A binder that lies against the side of a β-sheet has a mixed surface to satisfy. There are hydrocarbon side chains to cover, charged groups that give up their water reluctantly, and backbone atoms looking for hydrogen bonds. The target here, the bacterial tRNA threonylcarbamoyladenosine biosynthesis protein TsaE, offers such a site, and the binder is a three-helix miniprotein of 72 residues. All structures and binding effects described here are computed, not measured.

The target sequence is: METKYITNNPNQTKKLGEKFAKEILELKQRKTVVNQPRSCFLDGAFVIGLKGELGGGKTCFLQGFAKGLGVKEKILSPTFVVYKKFHVPCSMFHDFYHFDCYRIKDSKEISDLGFKEIISNPENIVAIEWSEKIKEVLPKNIKWISFYFIDKNSRAIDIF

The starting binder is: GKEELERILEFLVSQFVNLHKEKPDVIPIEDLWELFKMIHEARKMIRSGETEDSEIMRLLAQIFEKLMRLAQ

Backbone model:
């Protein structure tokens, strides 16, 4: 499977996020039916770390991602409250958490918000913008997505 | 200044992305990706204001060397 993508406009970045969400839902459904273990689903929430420069497409990707989960609410960066929670209308997951760590100075701030409990719950999908700022409290084996600015319309996106 | 240099780097990278799309065998995706990472790091250093000018100039020189090699 391809891990490196170049998008030429925001709609392509959004569609990539939507495609990724649908793949996660499909993989979760298969695990539930056939009871096959995967490390990112065994120990808690499915956690996605988003890395990259400001304006690199992280929020645009997450808007598509939320759409692919069936989340009806508009996704906006949760600047001051650090995170927002959204209901996922499916049987594979219950809640989608969107964290924005841009303003975080110390990972202790995230811990005080109950982050450990959130990432321990396998019914959760958690997407974390600026996740490198809280790397020391992240689970092992999370899915990493790196965003690079090419020009005003184009982005380079690496999904690991 | 530094702002003008960032615009030049953006333009050159954009041209190499287009060439990769047209002729992927000439400019492999892995070489482009290395360039994206180098430019990201340079922008971070410039925007933070905490990196010494000599470190920034060394990274910029490495970026230009990479661009020249890809242009061959």
């Amino acid at each position: 499977m391809e891990t490196k993508y170049i998008t030429n406009n925001p709609n392509q970045t959004k569609k990539l996020g939507e495609k990724f969400a649908k793949e996660i839902l499909e993989l979760k459904q298969r695990k539930t039916v056939v009871n096959q273990p995967r490390s990112c689903f065994l120990d808690g929430a499915f956690v996605i770390g988003l890395k990259g420069e400001l304006g690199g497409g992280k929020t645009c990707f997450l808007q598509g991602f939320a759409k692919g989960l069936g989340v009806k609410e508009k996704i906006l960066s949760p600047t001051f409250v650090v995170y927002k929670k959204f209901h996922v209308p499916c049987s594979m997951f219950h809640d989608f958490y969107h964290f924005d760590c841009y303003r975080i100075k110390d990972s202790k701030e995230i811990s005080d918000l109950g982050f450990k409990e959130i990432i321990s719950n396998p019914e959760n999908i958690v997407a974390i913008e600026w996740s490198e700022k809280i790397k020391e409290v992240l689970p092992k084996n999370i899915k990493w997505i790196s965003f690079y600015f090419i020009d005003k319309n184009s982005r380079a996106i690496d999904i690991f | 200044g530094k702002e003008e240099l960032e615009r030049i780097l953006e333009f050159l990278v954009s041209q190499f992305v287009n060439l990769h799309k047209e002729k992927p065998d000439v400019i492999p995706i892995e070489d482009l990706w290395e360039l994206f990472k180098m430019i990201h790091e340079a922008r971070k250093m410039i925007r933070s204001g905490e990196t010494e000018d000599s470190e920034i100039m060394r990274l910029l020189a490495q970026i230009f060397e990479k661009l020249m090699r890809l242009a061959q």

At the start, the binder's first helix places V17 against target I6, while S14 and K21 hydrogen-bond to target D151 and N8. Its second helix lays I29, W33, F36 and K37 across the strands and reaches target E53 with H40 and R43. Each variant is compared with the baseline, the best design so far.

The paired substitutions F36→L and K37→S bring a large predicted loss. In the baseline, F36 rests against target I6, Y148, I150 and A156, and K37 lies along Y148. The variant cannot be placed on the target with confidence. Shrinking two neighbors of Y148 may leave the patch poorly covered, but their effects cannot be separated here.

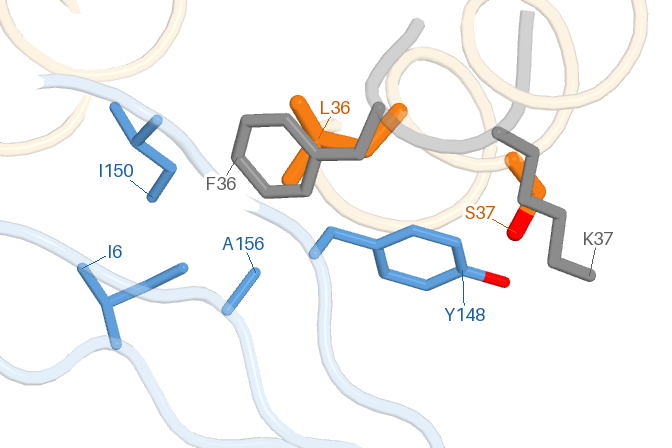
F36→L and K37→S near target I6, Y148, I150 and A156, with old side chains in gray, new ones in orange and target residues in blue. These views use one predicted model apiece and draw its polar contacts as dashes; the text follows the consensus of the predictions, so the two can differ.

E41→K leaves predicted binding about the same. Although this reverses a charge on the second helix, neither side chain makes lasting contact with the target. The starting design remains the baseline.

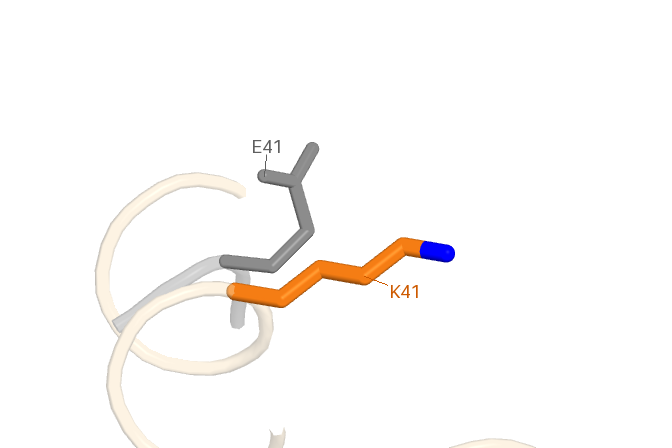
E41→K, with no target residue near enough to draw.

With F36→V, predicted binding is also little changed. Valine keeps only Y148 of the ring's four target partners. Elsewhere, binder V17 leaves target I6 and binder V13 meets target I150, so the first helix may partly make up for the smaller side chain.

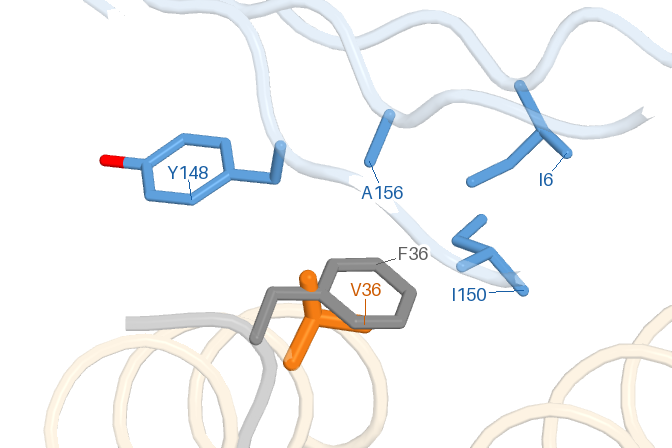
F36→V with target I6, Y148, I150 and A156.

F36→P yields no clear predicted gain or loss, despite proline's tendency to distort helices. It touches target I150 and A156. On the first helix, V13 reaches target I150 and F16 covers I6 and I150, while the V17 contact and the S14 and K21 hydrogen bonds disappear. This looks like an even trade, and neither valine nor proline is kept.

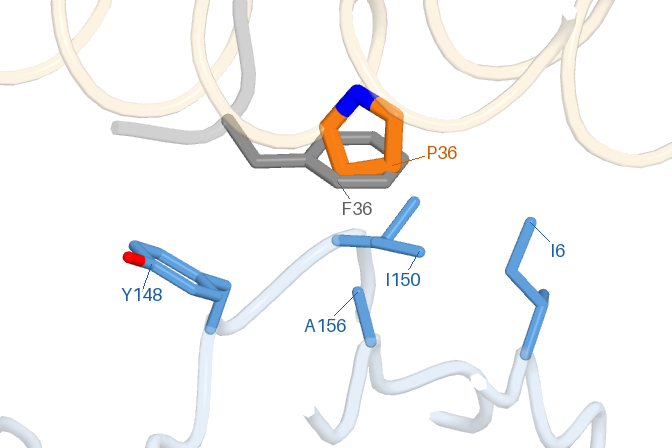
F36→P with target I6, Y148, I150 and A156.

W33→E is predicted to weaken binding greatly. The tryptophan spans target K4, Y5, A156, I157 and D158, and with glutamate no reliable binding arrangement emerges. The likely cost is the broad indole surface, perhaps compounded by a negative charge near target D158.

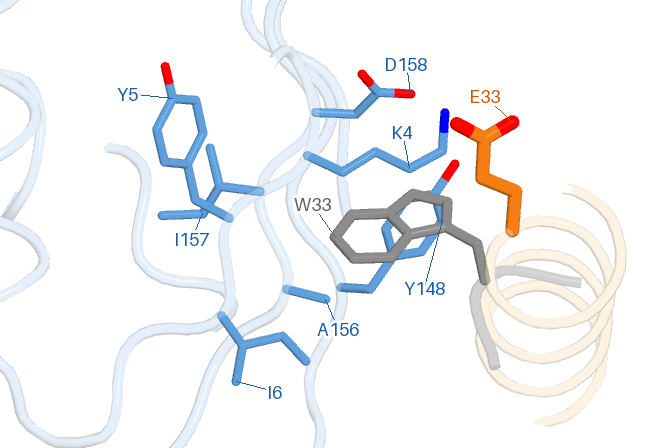
W33→E, laid onto the earlier design's pose, with target residues including K4, Y5, A156, I157 and D158.

Predicted binding holds steady with S14→N. Serine's hydrogen bond to target D151 gives way to simple contact from asparagine, and binder V13 picks up target I150. That bond seems to be worth little, as is common where water competes for the same groups. The baseline stays.

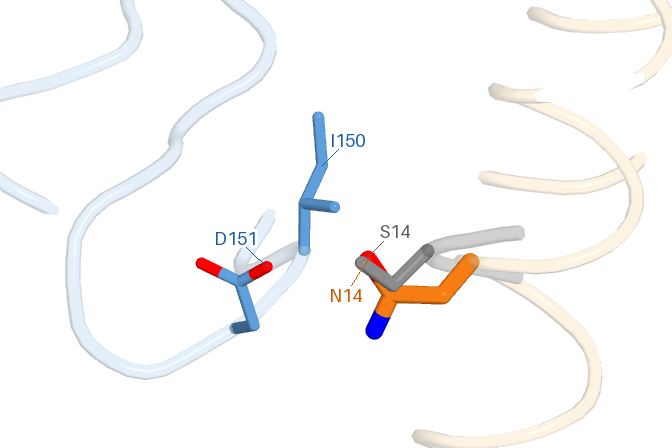
S14→N with target I150 and D151.

For W33→N, the result is a large predicted loss. Again the tryptophan's reach across the strands is gone and the binder's placement is uncertain. Asparagine is neutral, so charge repulsion cannot explain both variants at this position. The shared cause is more likely the exchange of a large ring for a small polar group.

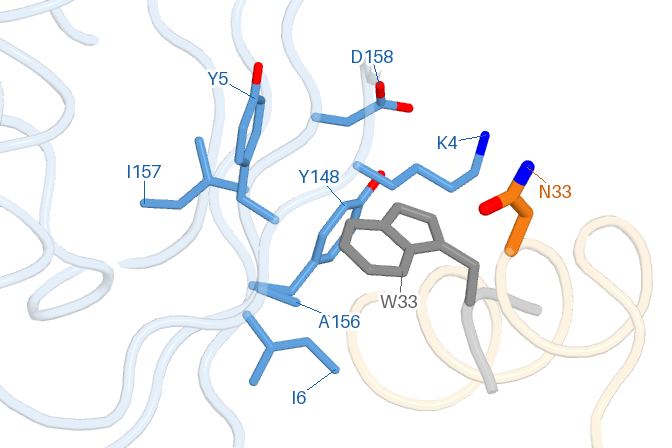
W33→N, laid onto the earlier design's pose, with target residues including K4, Y5, A156, I157 and D158.

Together, E10→M and F36→Y are predicted to weaken binding. Binder E10 only grazes target F149 and I150 in the baseline, whereas F36 sits on the hydrophobic patch. A hydroxyl could be awkward there, but with two substitutions and no dependable model of the complex, the cause remains open.

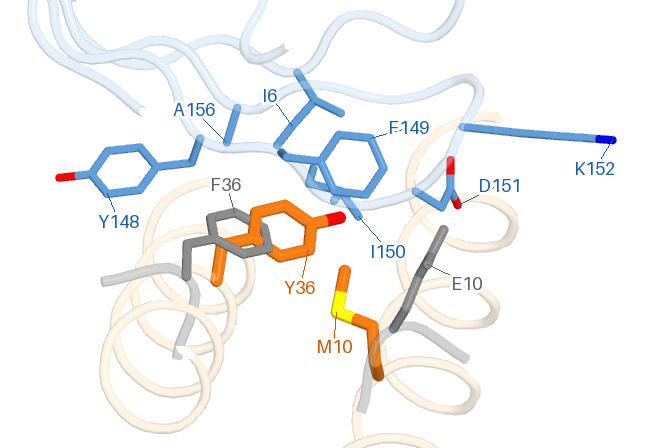
F36→Y and E10→M with target residues including I6, Y148, F149, I150 and A156.

R58→A with M68→K gives a predicted gain, and the pair enters the baseline. Both positions are on the third helix, and neither has a persistent target contact before or after. An effect on the binder's own fold is possible, but the contacts offer no explanation, and neither substitution can be credited alone.

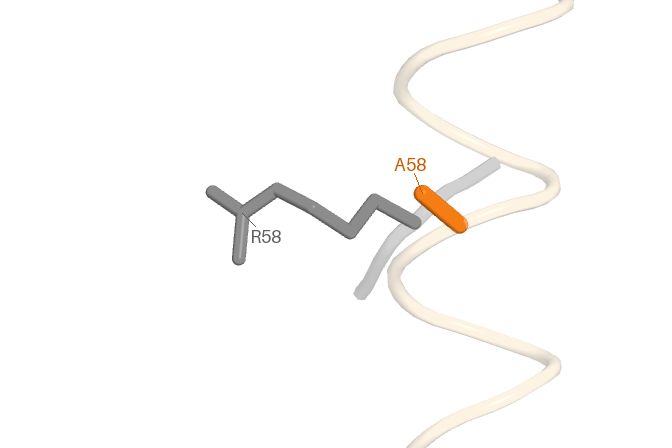
R58→A, with no target residue near enough to draw.

H40→Y is predicted to strengthen binding and is carried forward too. Histidine hydrogen-bonds to target E53 and touches Y148. Tyrosine gives up that bond but lies against G52, E53 and Y148. The larger side chain plausibly covers this edge of the site well enough to outweigh the lost polar interaction.

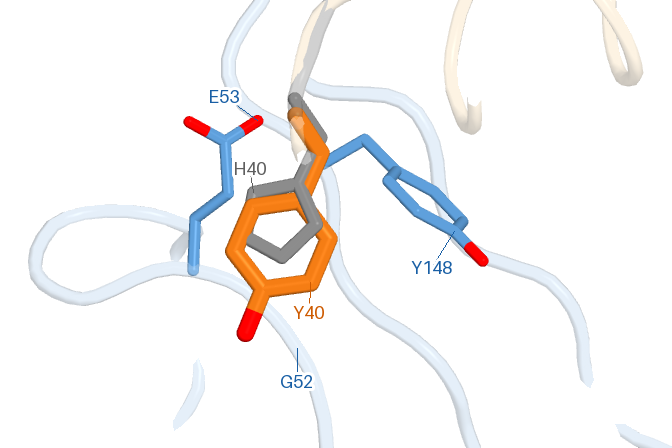
H40→Y with target G52, E53 and Y148.

A large predicted gain follows P24→S, which joins the baseline. Position 24 lies in the loop between the first two helices and stays clear of the target as either residue. The contacts change along the first helix: F16 now covers target I6 and I150, and H20 meets I6. In exchange, E10 leaves target F149, V17 leaves I6, and S14 loses its bond to D151.

Freeing the loop from proline's fixed backbone angle may let that helix settle differently. Similar F16 contacts appear with F36→P without a gain, however, so they probably help only alongside other features, such as the intact F36.

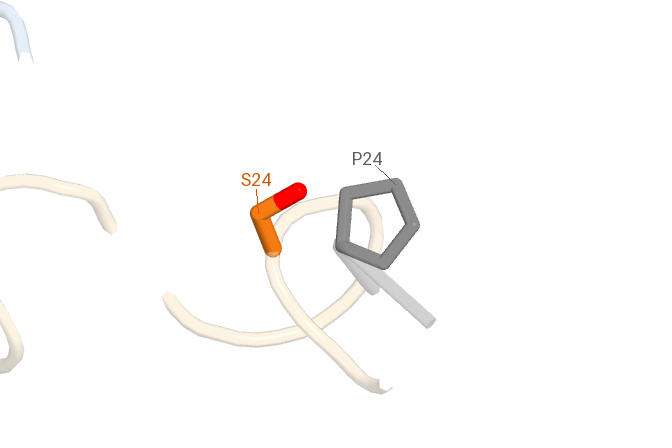
P24→S, with the old binder laid onto the new pose and no target residue near enough to draw.

On this baseline, F36→L alone is predicted to weaken binding sharply. Phenylalanine sits firmly on target Y148, I150 and A156, which leucine merely brushes. The new F16 and H20 contacts vanish, while E10 returns to target F149 and V17 touches I6 and I150. Since valine and proline are tolerated in the starting design, size alone is a poor explanation. What seems to matter is how the shape at position 36 fits together with the first helix.

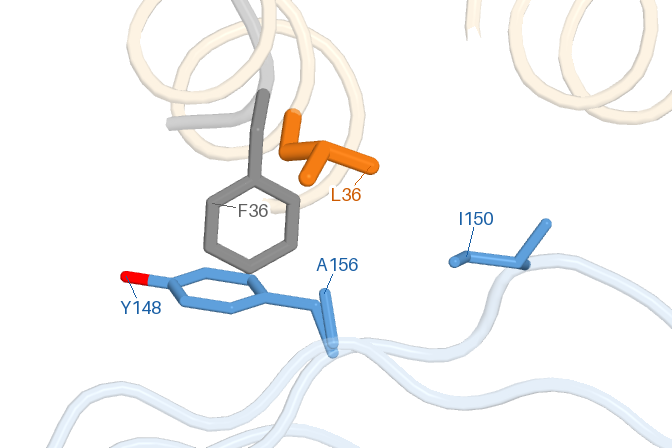
F36→L, with the old binder laid onto the new pose, beside target Y148, I150 and A156.

Y40→R makes no appreciable difference to predicted binding. Tyrosine by now contacts only target Y148, and arginine does the same, although binder R43 loses its hydrogen bond to the backbone of target F149. Arginine's long chain and flat tip can presumably stand in for the ring. Tyrosine is retained.

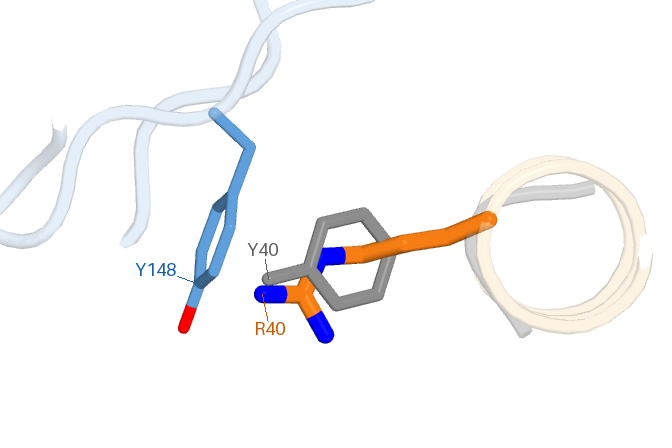
Y40→R with target Y148.

K21→W produces a predicted loss. Lysine lies against target N8, which tryptophan hardly reaches, and binder W33 also loses contact with target Y148. A flexible polar side chain probably suits this polar loop residue better than a rigid, bulky ring.

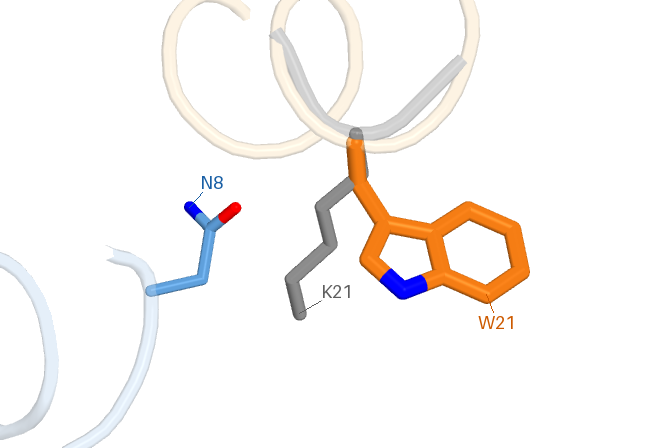
K21→W with target N8.

A61→G is about neutral for predicted binding and is not kept. Neither residue at this third-helix position engages the target. Glycine generally makes helices less stable, but no such cost shows in this comparison.

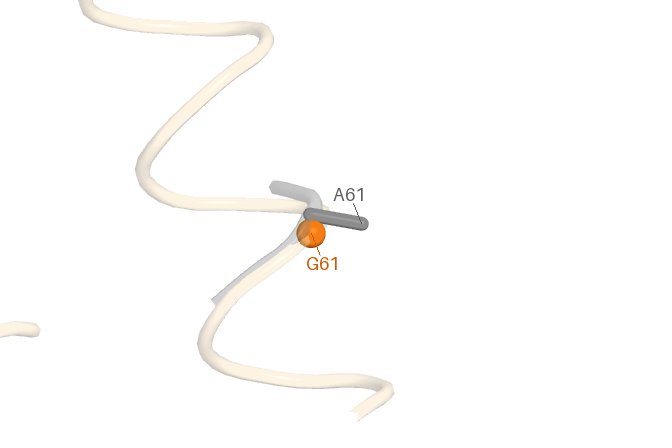
A61→G, with no target residue near enough to draw.

S54→P likewise leaves the prediction essentially where it was. This position is also on the third helix, with no regular target contact before or after, and the baseline keeps serine.

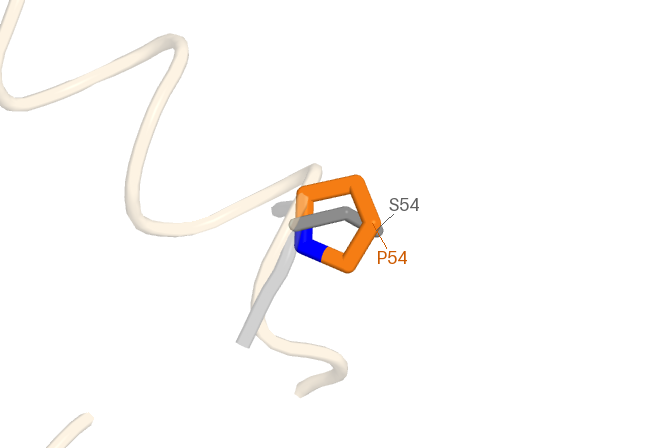
S54→P, with no target residue near enough to draw.

R43→V is predicted to weaken binding. Arginine rests on target F149 and hydrogen-bonds to the backbone of F149 and I150, while valine makes no sustained contact. Its short side chain has neither the reach nor the hydrogen-bond donors, which likely accounts for the loss.

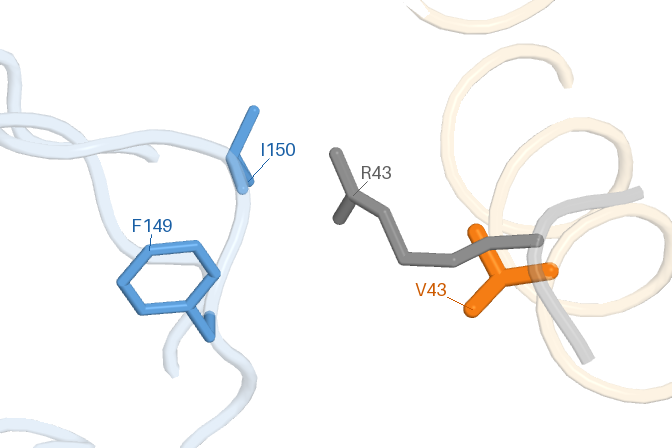
R43→V with target F149 and I150.

Combining Y40→R and E41→K gives no clear change in predicted binding, as with each alone. Arginine keeps the contact with target Y148, position 41 stays off the target, and binder W33 slips away from Y148. The added positive charge brings no evident benefit, and the baseline stands.

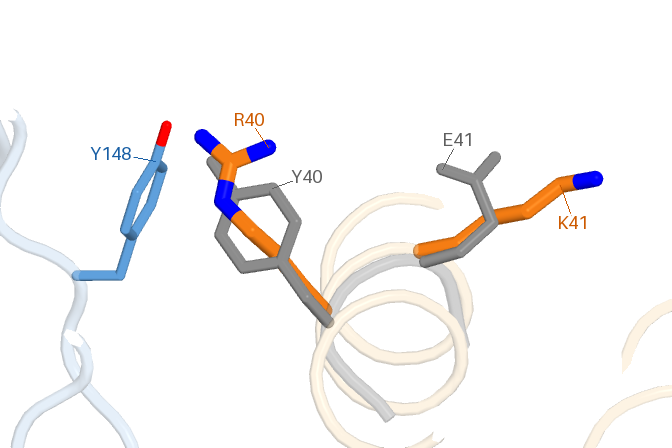
Y40→R and E41→K with target Y148.

The best design overall therefore carries P24→S, H40→Y, R58→A and M68→K. It is predicted to bind much more strongly than the starting design, with a confidently modelled interface.

Its sequence is: GKEELERILEFLVSQFVNLHKEKSDVIPIEDLWELFKMIYEARKMIRSGETEDSEIMALLAQIFEKLKRLAQ

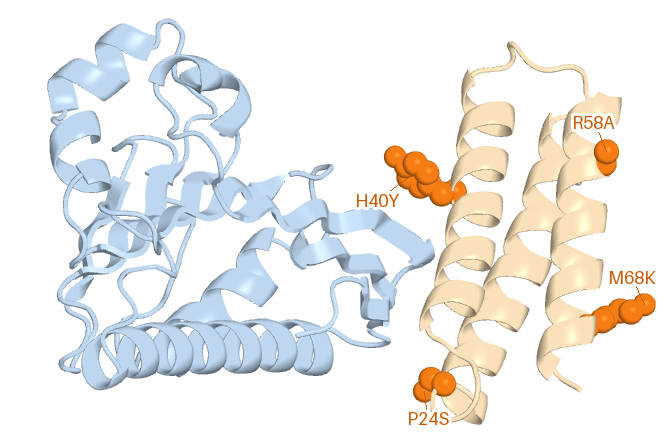
The whole final complex, with the target in pale blue, the binder in pale orange and side chains that differ from the start as orange spheres.

The predictions favor a binder that covers the target's strands with well-fitted nonpolar side chains. Tryptophan at binder position 33 spans target K4, Y148 and A156 through D158, and phenylalanine at 36 covers Y148, I150 and A156. Binder V13, F16, H20 and I29 complete the cover over target I150, I6 and K4, although these positions are not tested by substitution. Around this center, the predictions favor tyrosine or arginine at 40 against target Y148, arginine at 43 for the backbone of F149 and I150, and lysine at 21 beside N8. Away from the contact surface, they prefer serine to proline at 24, along with the A58 and K68 pair.

The choices to avoid, by the same predictions, are small polar residues at 33, leucine at 36, tryptophan at 21 and valine at 43. Hydrogen bonds to the side chains of target D151 and E53 appear dispensable, and are probably not worth preserving at the expense of a close fit across the strands.